Interviewer: The target is a YARHG domain-containing protein from Alphaproteobacteria, possibly a single domain of it: MRRLLLALLLALPLPALADDGCHDLWFTRNLIMDRAGYCFGSTLGQAAFDNRGCIGKSVSLGAAEQRLVAHIRALEQSHGCRVNTGQTWLDLDDVFWRRQLWVLPVRDEFESACLGWLGPVIALRAGPGHGTAQIGQILPGDTVGYAHIPVDGWTYVTAHAPDWQVKSGGWLDLSIPEQCRDFAG

The starting design is a minibinder of 71 residues: NRKEMYKELYERQVEFREENRDEVKEVIREVVSKAEGVDAAVMQEIRTKIREKFRPELREIARRVREKFRR

Backbone model:
């Protein structure tokens, strides 16, 4: 069984994450570097992180941050990501909330949604725990987008107004009741 | 435009679910039968199992929608 599964994996085509998913992975990895004081040389890095107050290109990361950076690089490689660092924009609309996160989420290959939240107002947090700051919320009628790997019974989500404008983001407690007009994914 | 792309993606996912309604209902029934309510974790498990069952089809939907909006 294991040998057959390994042979099947070697024969499978590389998964393709779309540009927006690759931009998500790129942004997350480089936000870790930015927080450590990295001075970006690329046009995109300078546009996304502006380099003010950076300390150099040799920065110190803790063991957990090193593992996360390495994991994200491996995902970028396995998905064949080719982010154009000569441009000045990323296909992300939730950067405002991403910068407030204490714990950074990892983009999943797939996405899903609660189409029309029917529940109460729900807090979205800076990390996967009730002891972290509230940075956003879900409101009745929102579309709640799921596109990130869960951590400890939480997942990063974006909340979208009925006009599809992103209005919030943060870690959602997965133990809350979820009632949706419909769902996708 | 990113907003329009995601709207299209979610619409195609709902359409796919309806085209495969019987198989999707079975997945939902199996997951819900073991749960004491429908919290967000149960909904995530349902989405995950649908994803596992229809991985190639869902990848193709995502590819087609994103290619449409690549321009």
């Amino acid at each position: 069984m294991r040998r057959l599964l390994l042979a099947l994996l070697l024969a499978l085509p590389l998964p393709a994450l779309a540009d927006d998913g690759c931009h998500d992975l790129w942004f997350t990895r480089n936000l870790i570097m930015d927080r450590a004081g990295y001075c970006f040389g690329s046009t995109l890095g300078q546009a996304a992180f502006d380099n003010r107050g950076c300390i150099g290109k040799s920065v110190s990361l803790g063991a957990a941050e090193q593992r996360l950076v390495a994991h994200i690089r491996a995902l970028e490689q396995s998905h064949g990501c080719r982010v154009n660092t000569g441009q000045t924009w990323l296909d992300l609309d939730d950067v405002f909330w991403r910068r407030q996160l204490w714990v950074l989420p990892v983009r999943d290959e797939f996405e899903s949604a609660c189409l029309g939240w029917l529940g109460p107002v729900i807090a979205l947090r800076a990390g996967p725990g009730h002891g972290t700051a509230q940075i956003g919320q879900i409101l009745p009628g929102d579309t709640v987008g799921y596109a990130h790997i869960p951590v400890d019974g939480w997942t990063y989500v974006t909340a979208h107004a009925p006009d599809w404008q992103v209005k919030s983001g943060g870690w959602l407690d997965l133990s809350i009741p979820e009632q949706c007009r419909d769902f996708a994914g | 435009n990113r907003k329009e792309m995601y709207k299209e993606l979610y619409e195609r996912q709902v359409e796919f679910r309806e085209e495969n309604r019987d198989e999707v209902k079975e997945v939902i029934r199996e997951v819900v039968s073991k749960a004491e309510g429908v919290d967000a974790a149960v909904m995530q498990e349902i989405r995950t199992k649908i994803r596992e069952k229809f991985r190639p089809e869902l990848r193709e939907i995502a590819r087609r929608v994103r290619e449409k909006f690549r321009r």

Where do they meet?

Designer: The binder's first helix lies against the target's D93, E111, W164 and A184. A loop and the start of the second helix meet target residues L174 to E178, and that helix continues past Y146 and F110. These structures are computed rather than measured, as is every verdict on whether binding rises, falls or holds.

Interviewer: Each trial is compared with the parent sequence, the best design so far. The first makes two substitutions: I to V at position 28, which rests on the target's F183, and D to L at loop position 39, which touches its S175.

Designer: The pair brings a large predicted loss. V28 no longer reaches F183 steadily, while L39 touches the target's S175 and I176. Shortening the first side chain or removing the second's charge could be responsible.

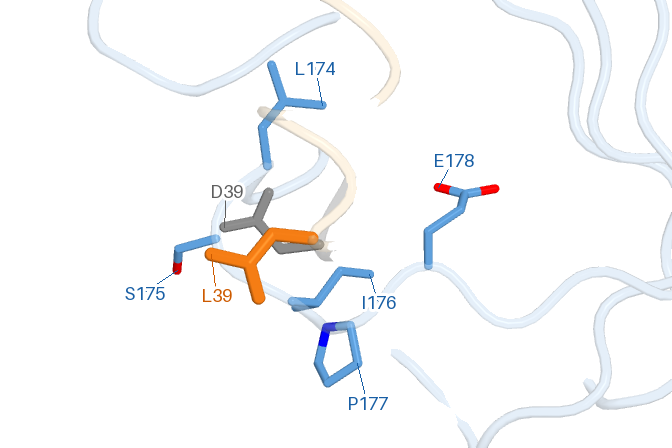
D to L at position 39 beside target residues L174 to E178, with the old side chain gray, the new one orange and the target blue. Throughout, dashed lines are the polar contacts of just the one model drawn; the text follows the consensus of the predictions, so the two can differ.

Interviewer: What about K to P at position 3? The lysine packs against the target's W164 and Q165 and hydrogen-bonds to Q165.

Designer: It scores above the parent sequence and is carried forward. Proline gives up the hydrogen bond but touches both residues, and the binder's Y6 switches its hydrogen bond from the target's D20 to D93. Proline often suits the first turn of a helix and may steady this one.

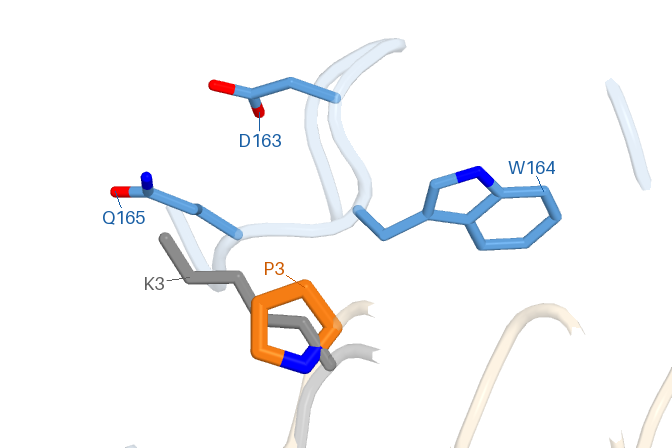
K to P at position 3, with target residues D163, W164 and Q165.

Interviewer: In the second helix, L58 lies against the target's F110. What does L to V at position 58 do?

Designer: Predicted affinity is much lower. Valine loses F110 and only grazes the target's G185, and the binder's Y6 loses the target's D93 and H160. In this parent sequence, the shorter side chain may let the binder shift.

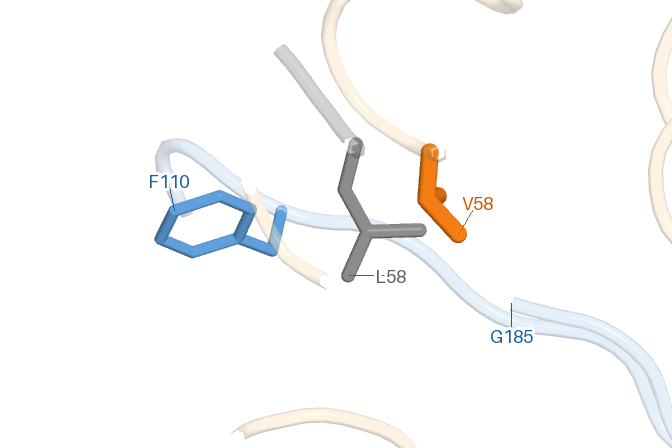
L to V at position 58, with target residues F110 and G185.

Interviewer: And K to R at position 7, where lysine rests on the target's W164?

Designer: Predicted binding is essentially unchanged, so lysine stays. Arginine also lies on W164, and either long, positive side chain plausibly suits an aromatic ring.

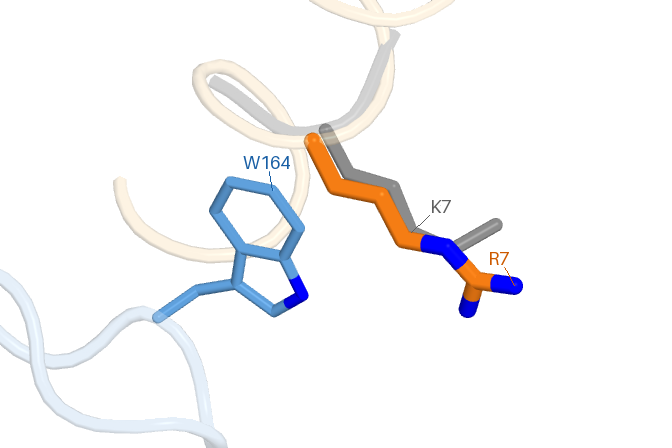
K to R at position 7, with the target's W164.

Interviewer: Take Y to F at position 6 with R to V at position 51. On the target, Y6 hydrogen-bonds to D93 and touches H160, while R51 forms a salt bridge with D108 and packs on F110.

Designer: This variant scores far below the parent sequence and has no reliable modelled placement. Phenylalanine lacks the hydroxyl that bonds to D93, and valine is short and a poor helix former, but their effects cannot be separated.

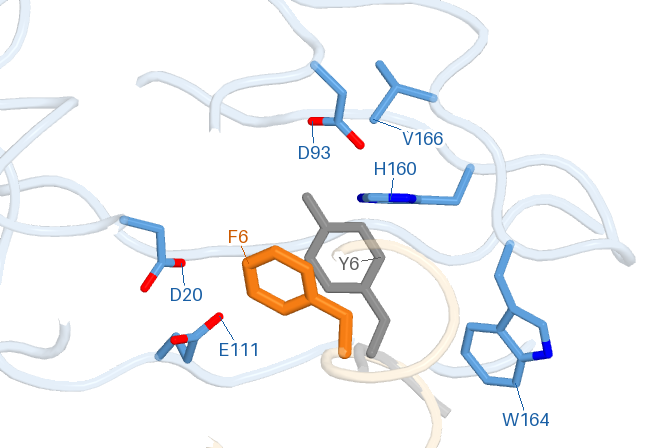
Y to F at position 6, overlaid on the parent's pose, with target residues including D93 and H160.

Interviewer: Now R to Q at position 2, with R to I at position 51. R2 forms salt bridges with the target's D20, D91 and D93, and R51 meets D108 and F110 as before.

Designer: Together they are predicted to weaken binding greatly, leaving the pose uncertain. Glutamine cannot offset that cluster of negative charges, which is a plausible cause, though the branched isoleucine may contribute.

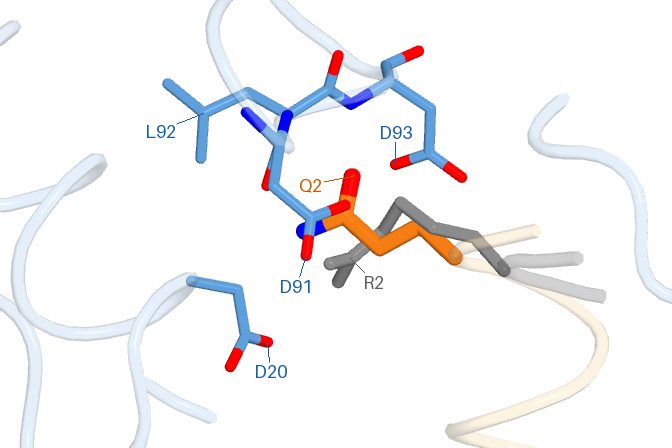
R to Q at position 2, overlaid on the parent's pose, with target residues D20, D91, L92 and D93.

Interviewer: How does L to F at position 9 fare? The leucine touches the target's E111.

Designer: It gives a large predicted loss. Phenylalanine still touches E111, the binder's Y10 gains contact with the target's S112, and its R2 stops packing on D20. The ring may nudge the helix, but these contacts hardly explain so large a drop.

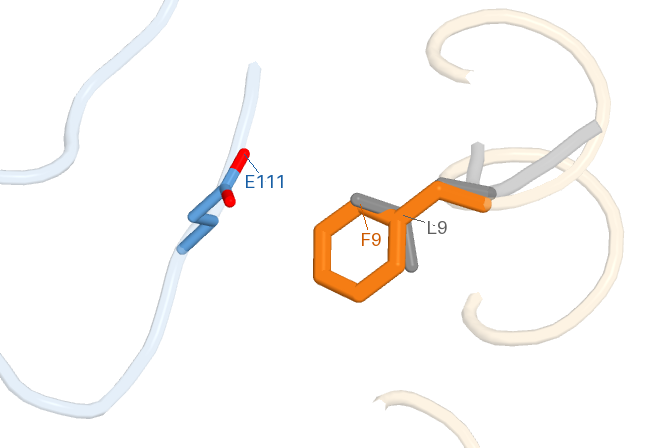
L to F at position 9, with the target's E111.

Interviewer: Suppose we make L to E at position 9, again beside E111, and Q to E at position 44, where glutamine lies on the target's Y146.

Designer: Predicted affinity falls sharply, and no dependable pose emerges. Both substitutions add negative charge facing an acidic site, so repulsion is a reasonable guess, especially near E111.

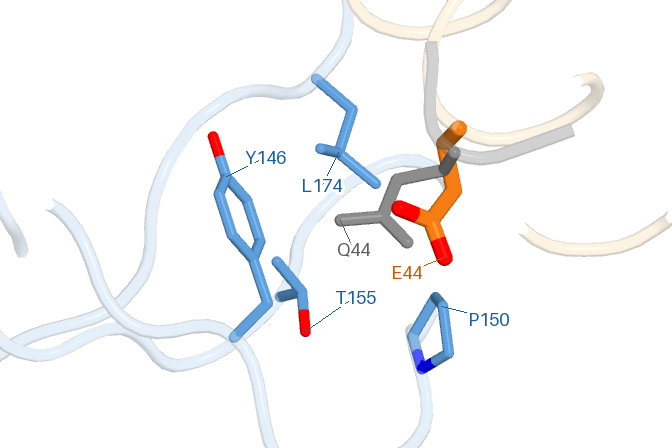
Q to E at position 44, with target residues Y146, P150, T155 and L174.

Interviewer: What about R to Q at position 51 alone? That is the arginine on the target's D108 and F110.

Designer: It is a predicted gain, and Q51 joins the parent sequence. Glutamine keeps the F110 contact without the salt bridge, so that bridge appears dispensable. The contacts don't explain the improvement itself.

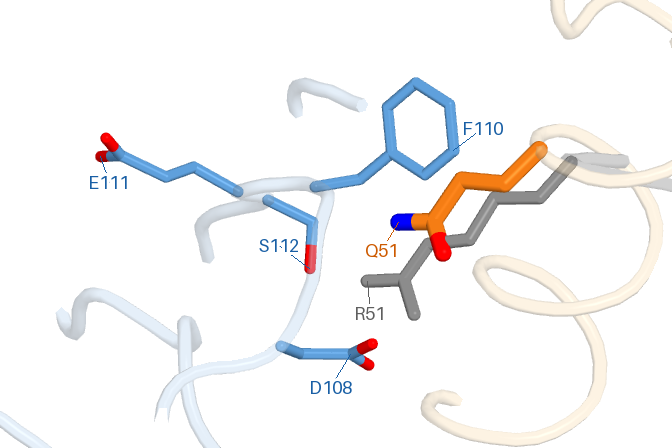
R to Q at position 51, with target residues D108, F110, E111 and S112.

Interviewer: Back in the loop, D39 touches the target's S175. What happens with D to R at position 39?

Designer: It scores far below the parent sequence. Arginine still touches S175, and the binder's Q44 picks up contact with the target's Y146, so the interface offers no clear reason. Aspartate just before a helix often caps it, a job that arginine and the earlier leucine would both do poorly.

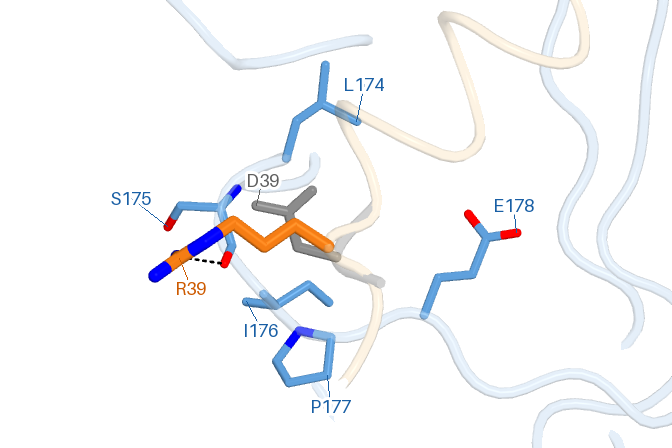
D to R at position 39, with target residues L174 to E178.

Interviewer: Consider Q to M at position 13. The glutamine hydrogen-bonds to the backbone of the target's E111 and G185 and packs on A184 and G185.

Designer: That is predicted to weaken binding severely. Methionine keeps only A184, and the binder's Y6 and Y10 also shed contacts. It is similar in size but has no amide, so the lost hydrogen bonds are the likely cause.

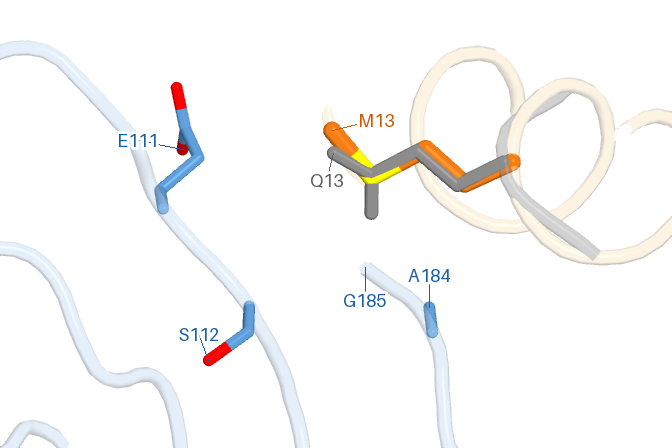
Q to M at position 13, with target residues E111, S112, A184 and G185.

Interviewer: This trial pairs L to F at position 9, next to E111, with A to S at position 40. A40 touches the target's L174, and its backbone hydrogen-bonds to that of L174 and I176.

Designer: The predicted loss is large, with no trustworthy pose. F9 alone already scores far below its parent sequence, so we learn little about serine.

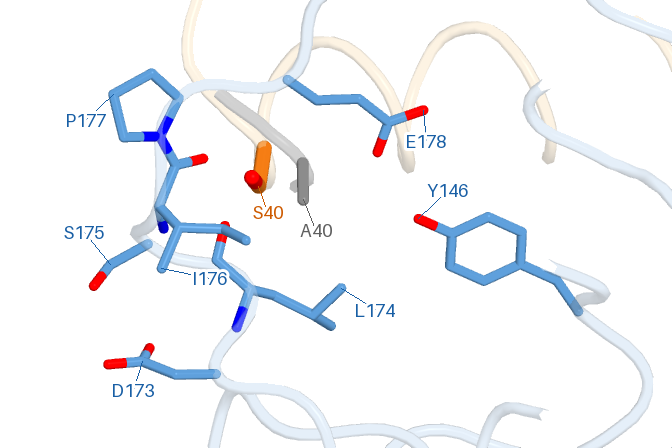
A to S at position 40, overlaid on the parent's pose, with target residues including Y146, L174 and I176.

Interviewer: And R to N at position 47 with R to W at position 71? On the target, R47 hydrogen-bonds to S112, packs on Y146 and forms a salt bridge with E178. R71 touches W89.

Designer: Predicted affinity is far lower, and the binder's placement is unresolved. Asparagine is probably too short to span the partners of R47, though the tryptophan may also matter.

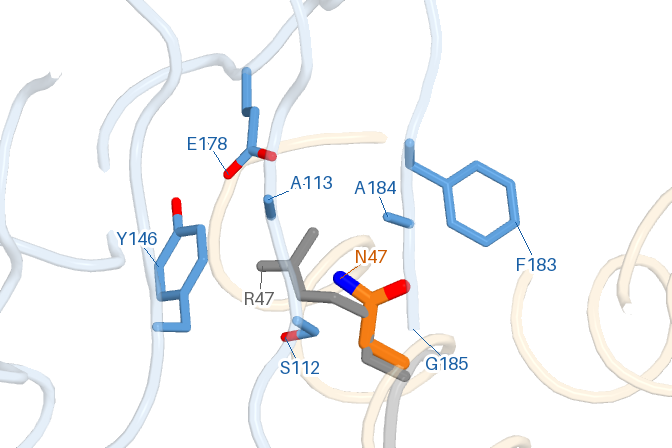
R to N at position 47, overlaid on the parent's pose, with target residues including S112, Y146 and E178.

Interviewer: What does K to A at position 7 do, where lysine meets the target's W164?

Designer: It scores below the parent sequence. Alanine still touches W164, but the binder's P3 loses the target's Q165 and its Y6 loses D93. Since arginine is tolerated, length or positive charge may help seat this end of the helix.

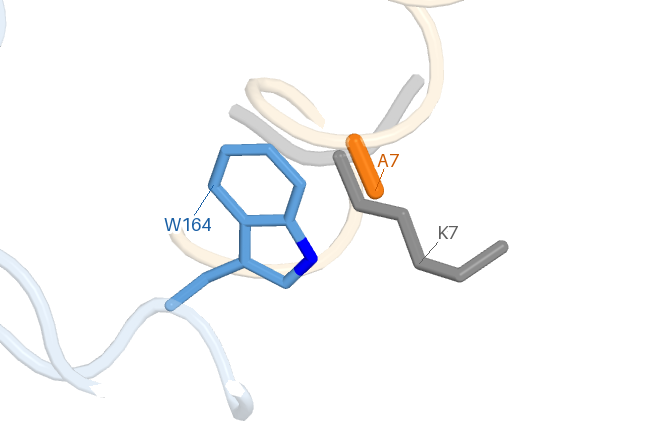
K to A at position 7, with the target's W164.

Interviewer: Try R to T at position 66, where arginine touches the target's A18.

Designer: There is a large predicted loss and no convincing pose. In the starting design, R66 also forms salt bridges with the target's D20 and E111, so its charge may count. Threonine is also less comfortable in a helix.

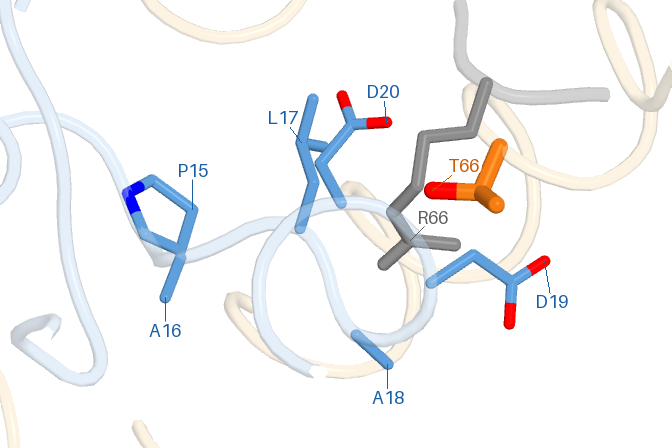
R to T at position 66, with target residues P15 to D20.

Interviewer: What about R to Q at position 47 by itself, at the arginine that meets the target's S112, Y146 and E178?

Designer: It is predicted to weaken binding greatly, again without a settled pose. This isolates position 47, and suggests that a neutral amide cannot replace arginine's reach and charge.

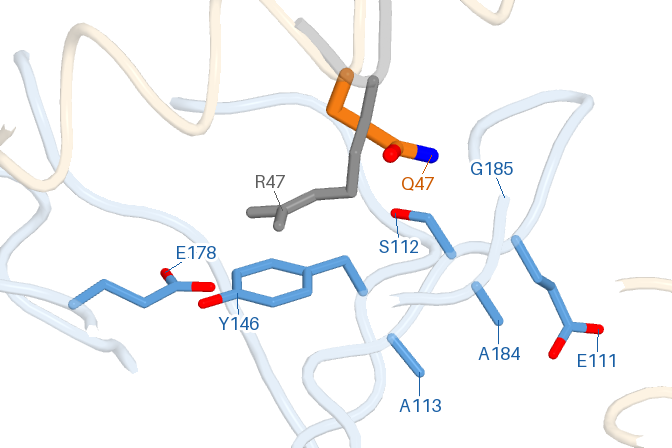
R to Q at position 47, overlaid on the parent's pose, with target residues including S112, Y146 and E178.

Interviewer: Now A to V at position 40 with T to K at position 48. A40 sits on the target's L174 and bonds to the backbone there and at I176. T48 has no lasting target contact.

Designer: Predicted affinity is higher, and both are carried forward. V40 keeps the backbone bonds and packs on the target's Y146, L174 and I176, while K48 stays clear of the target. The binder's R47 loses Y146 and its E178 salt bridge, so that bridge alone may not explain its value. Fuller hydrophobic packing is a likely benefit, but lysine could help through charge or helix stability, so neither gets sole credit.

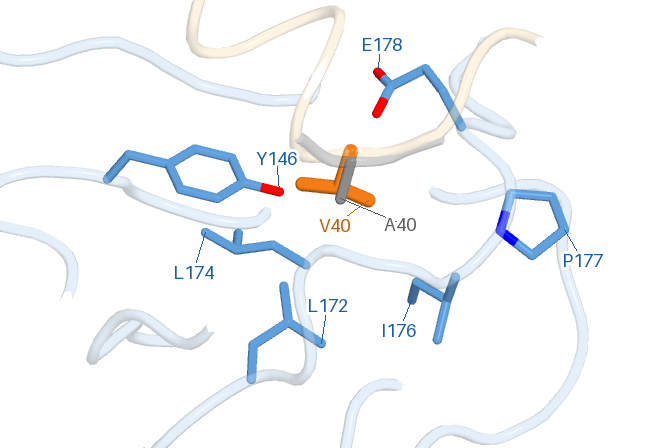
A to V at position 40, with target residues including Y146, L174 and I176.

Interviewer: How does L to V at position 58 fare in this parent sequence, where leucine still rests on the target's F110?

Designer: It scores about level, so leucine stays. This time valine keeps F110, and the binder's R47 regains the target's Y146 and E178 while losing its hydrogen bond to S112. The intervening substitutions may hold the helix well enough to tolerate a shorter side chain.

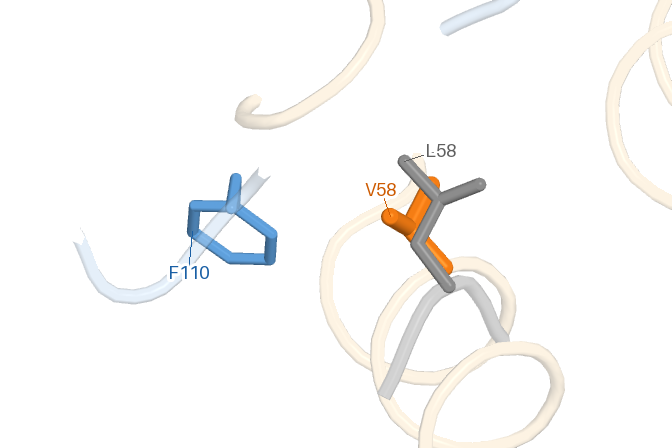
L to V at position 58, with the target's F110.

Interviewer: Which design comes out best overall?

Designer: The one carrying P3, V40, K48 and Q51. It scores far above the starting design, with a confidently predicted interface: NRPEMYKELYERQVEFREENRDEVKEVIREVVSKAEGVDVAVMQEIRKKIQEKFRPELREIARRVREKFRR

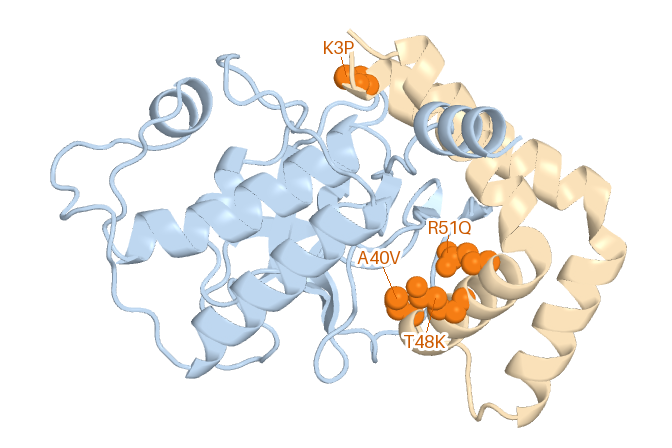
The final complex, with the target pale blue, the binder pale orange and side chains that differ from the start as orange spheres.

Interviewer: So what does this target want from a binder?

Designer: On the first helix, the predictions favor proline at position 3, lysine or arginine at 7 against the target's W164, leucine at 9, and glutamine at 13 to bond with the target's backbone. The binder's R2 and Y6 engage the acidic patch around the target's D93, though both are changed only in pairs. Its Y10 and R17 anchor near the target's A184 and F183 in the model but are untested.

Further along, the predictions favor aspartate at 39, arginine at 47 and 66, and valine at 40 against the target's hydrophobic L174 and I176, accompanied by lysine at 48. Against the target's F110 they favor glutamine at 51 and leucine at 58, where tolerance of valine depends on the rest of the sequence.

They argue against an aromatic ring at 9, alanine at 7, losing the amide at 13, and replacing R47 or R66 with shorter neutral residues. Extra negative charge also looks risky, but added positive charge is no general remedy, as position 39 shows.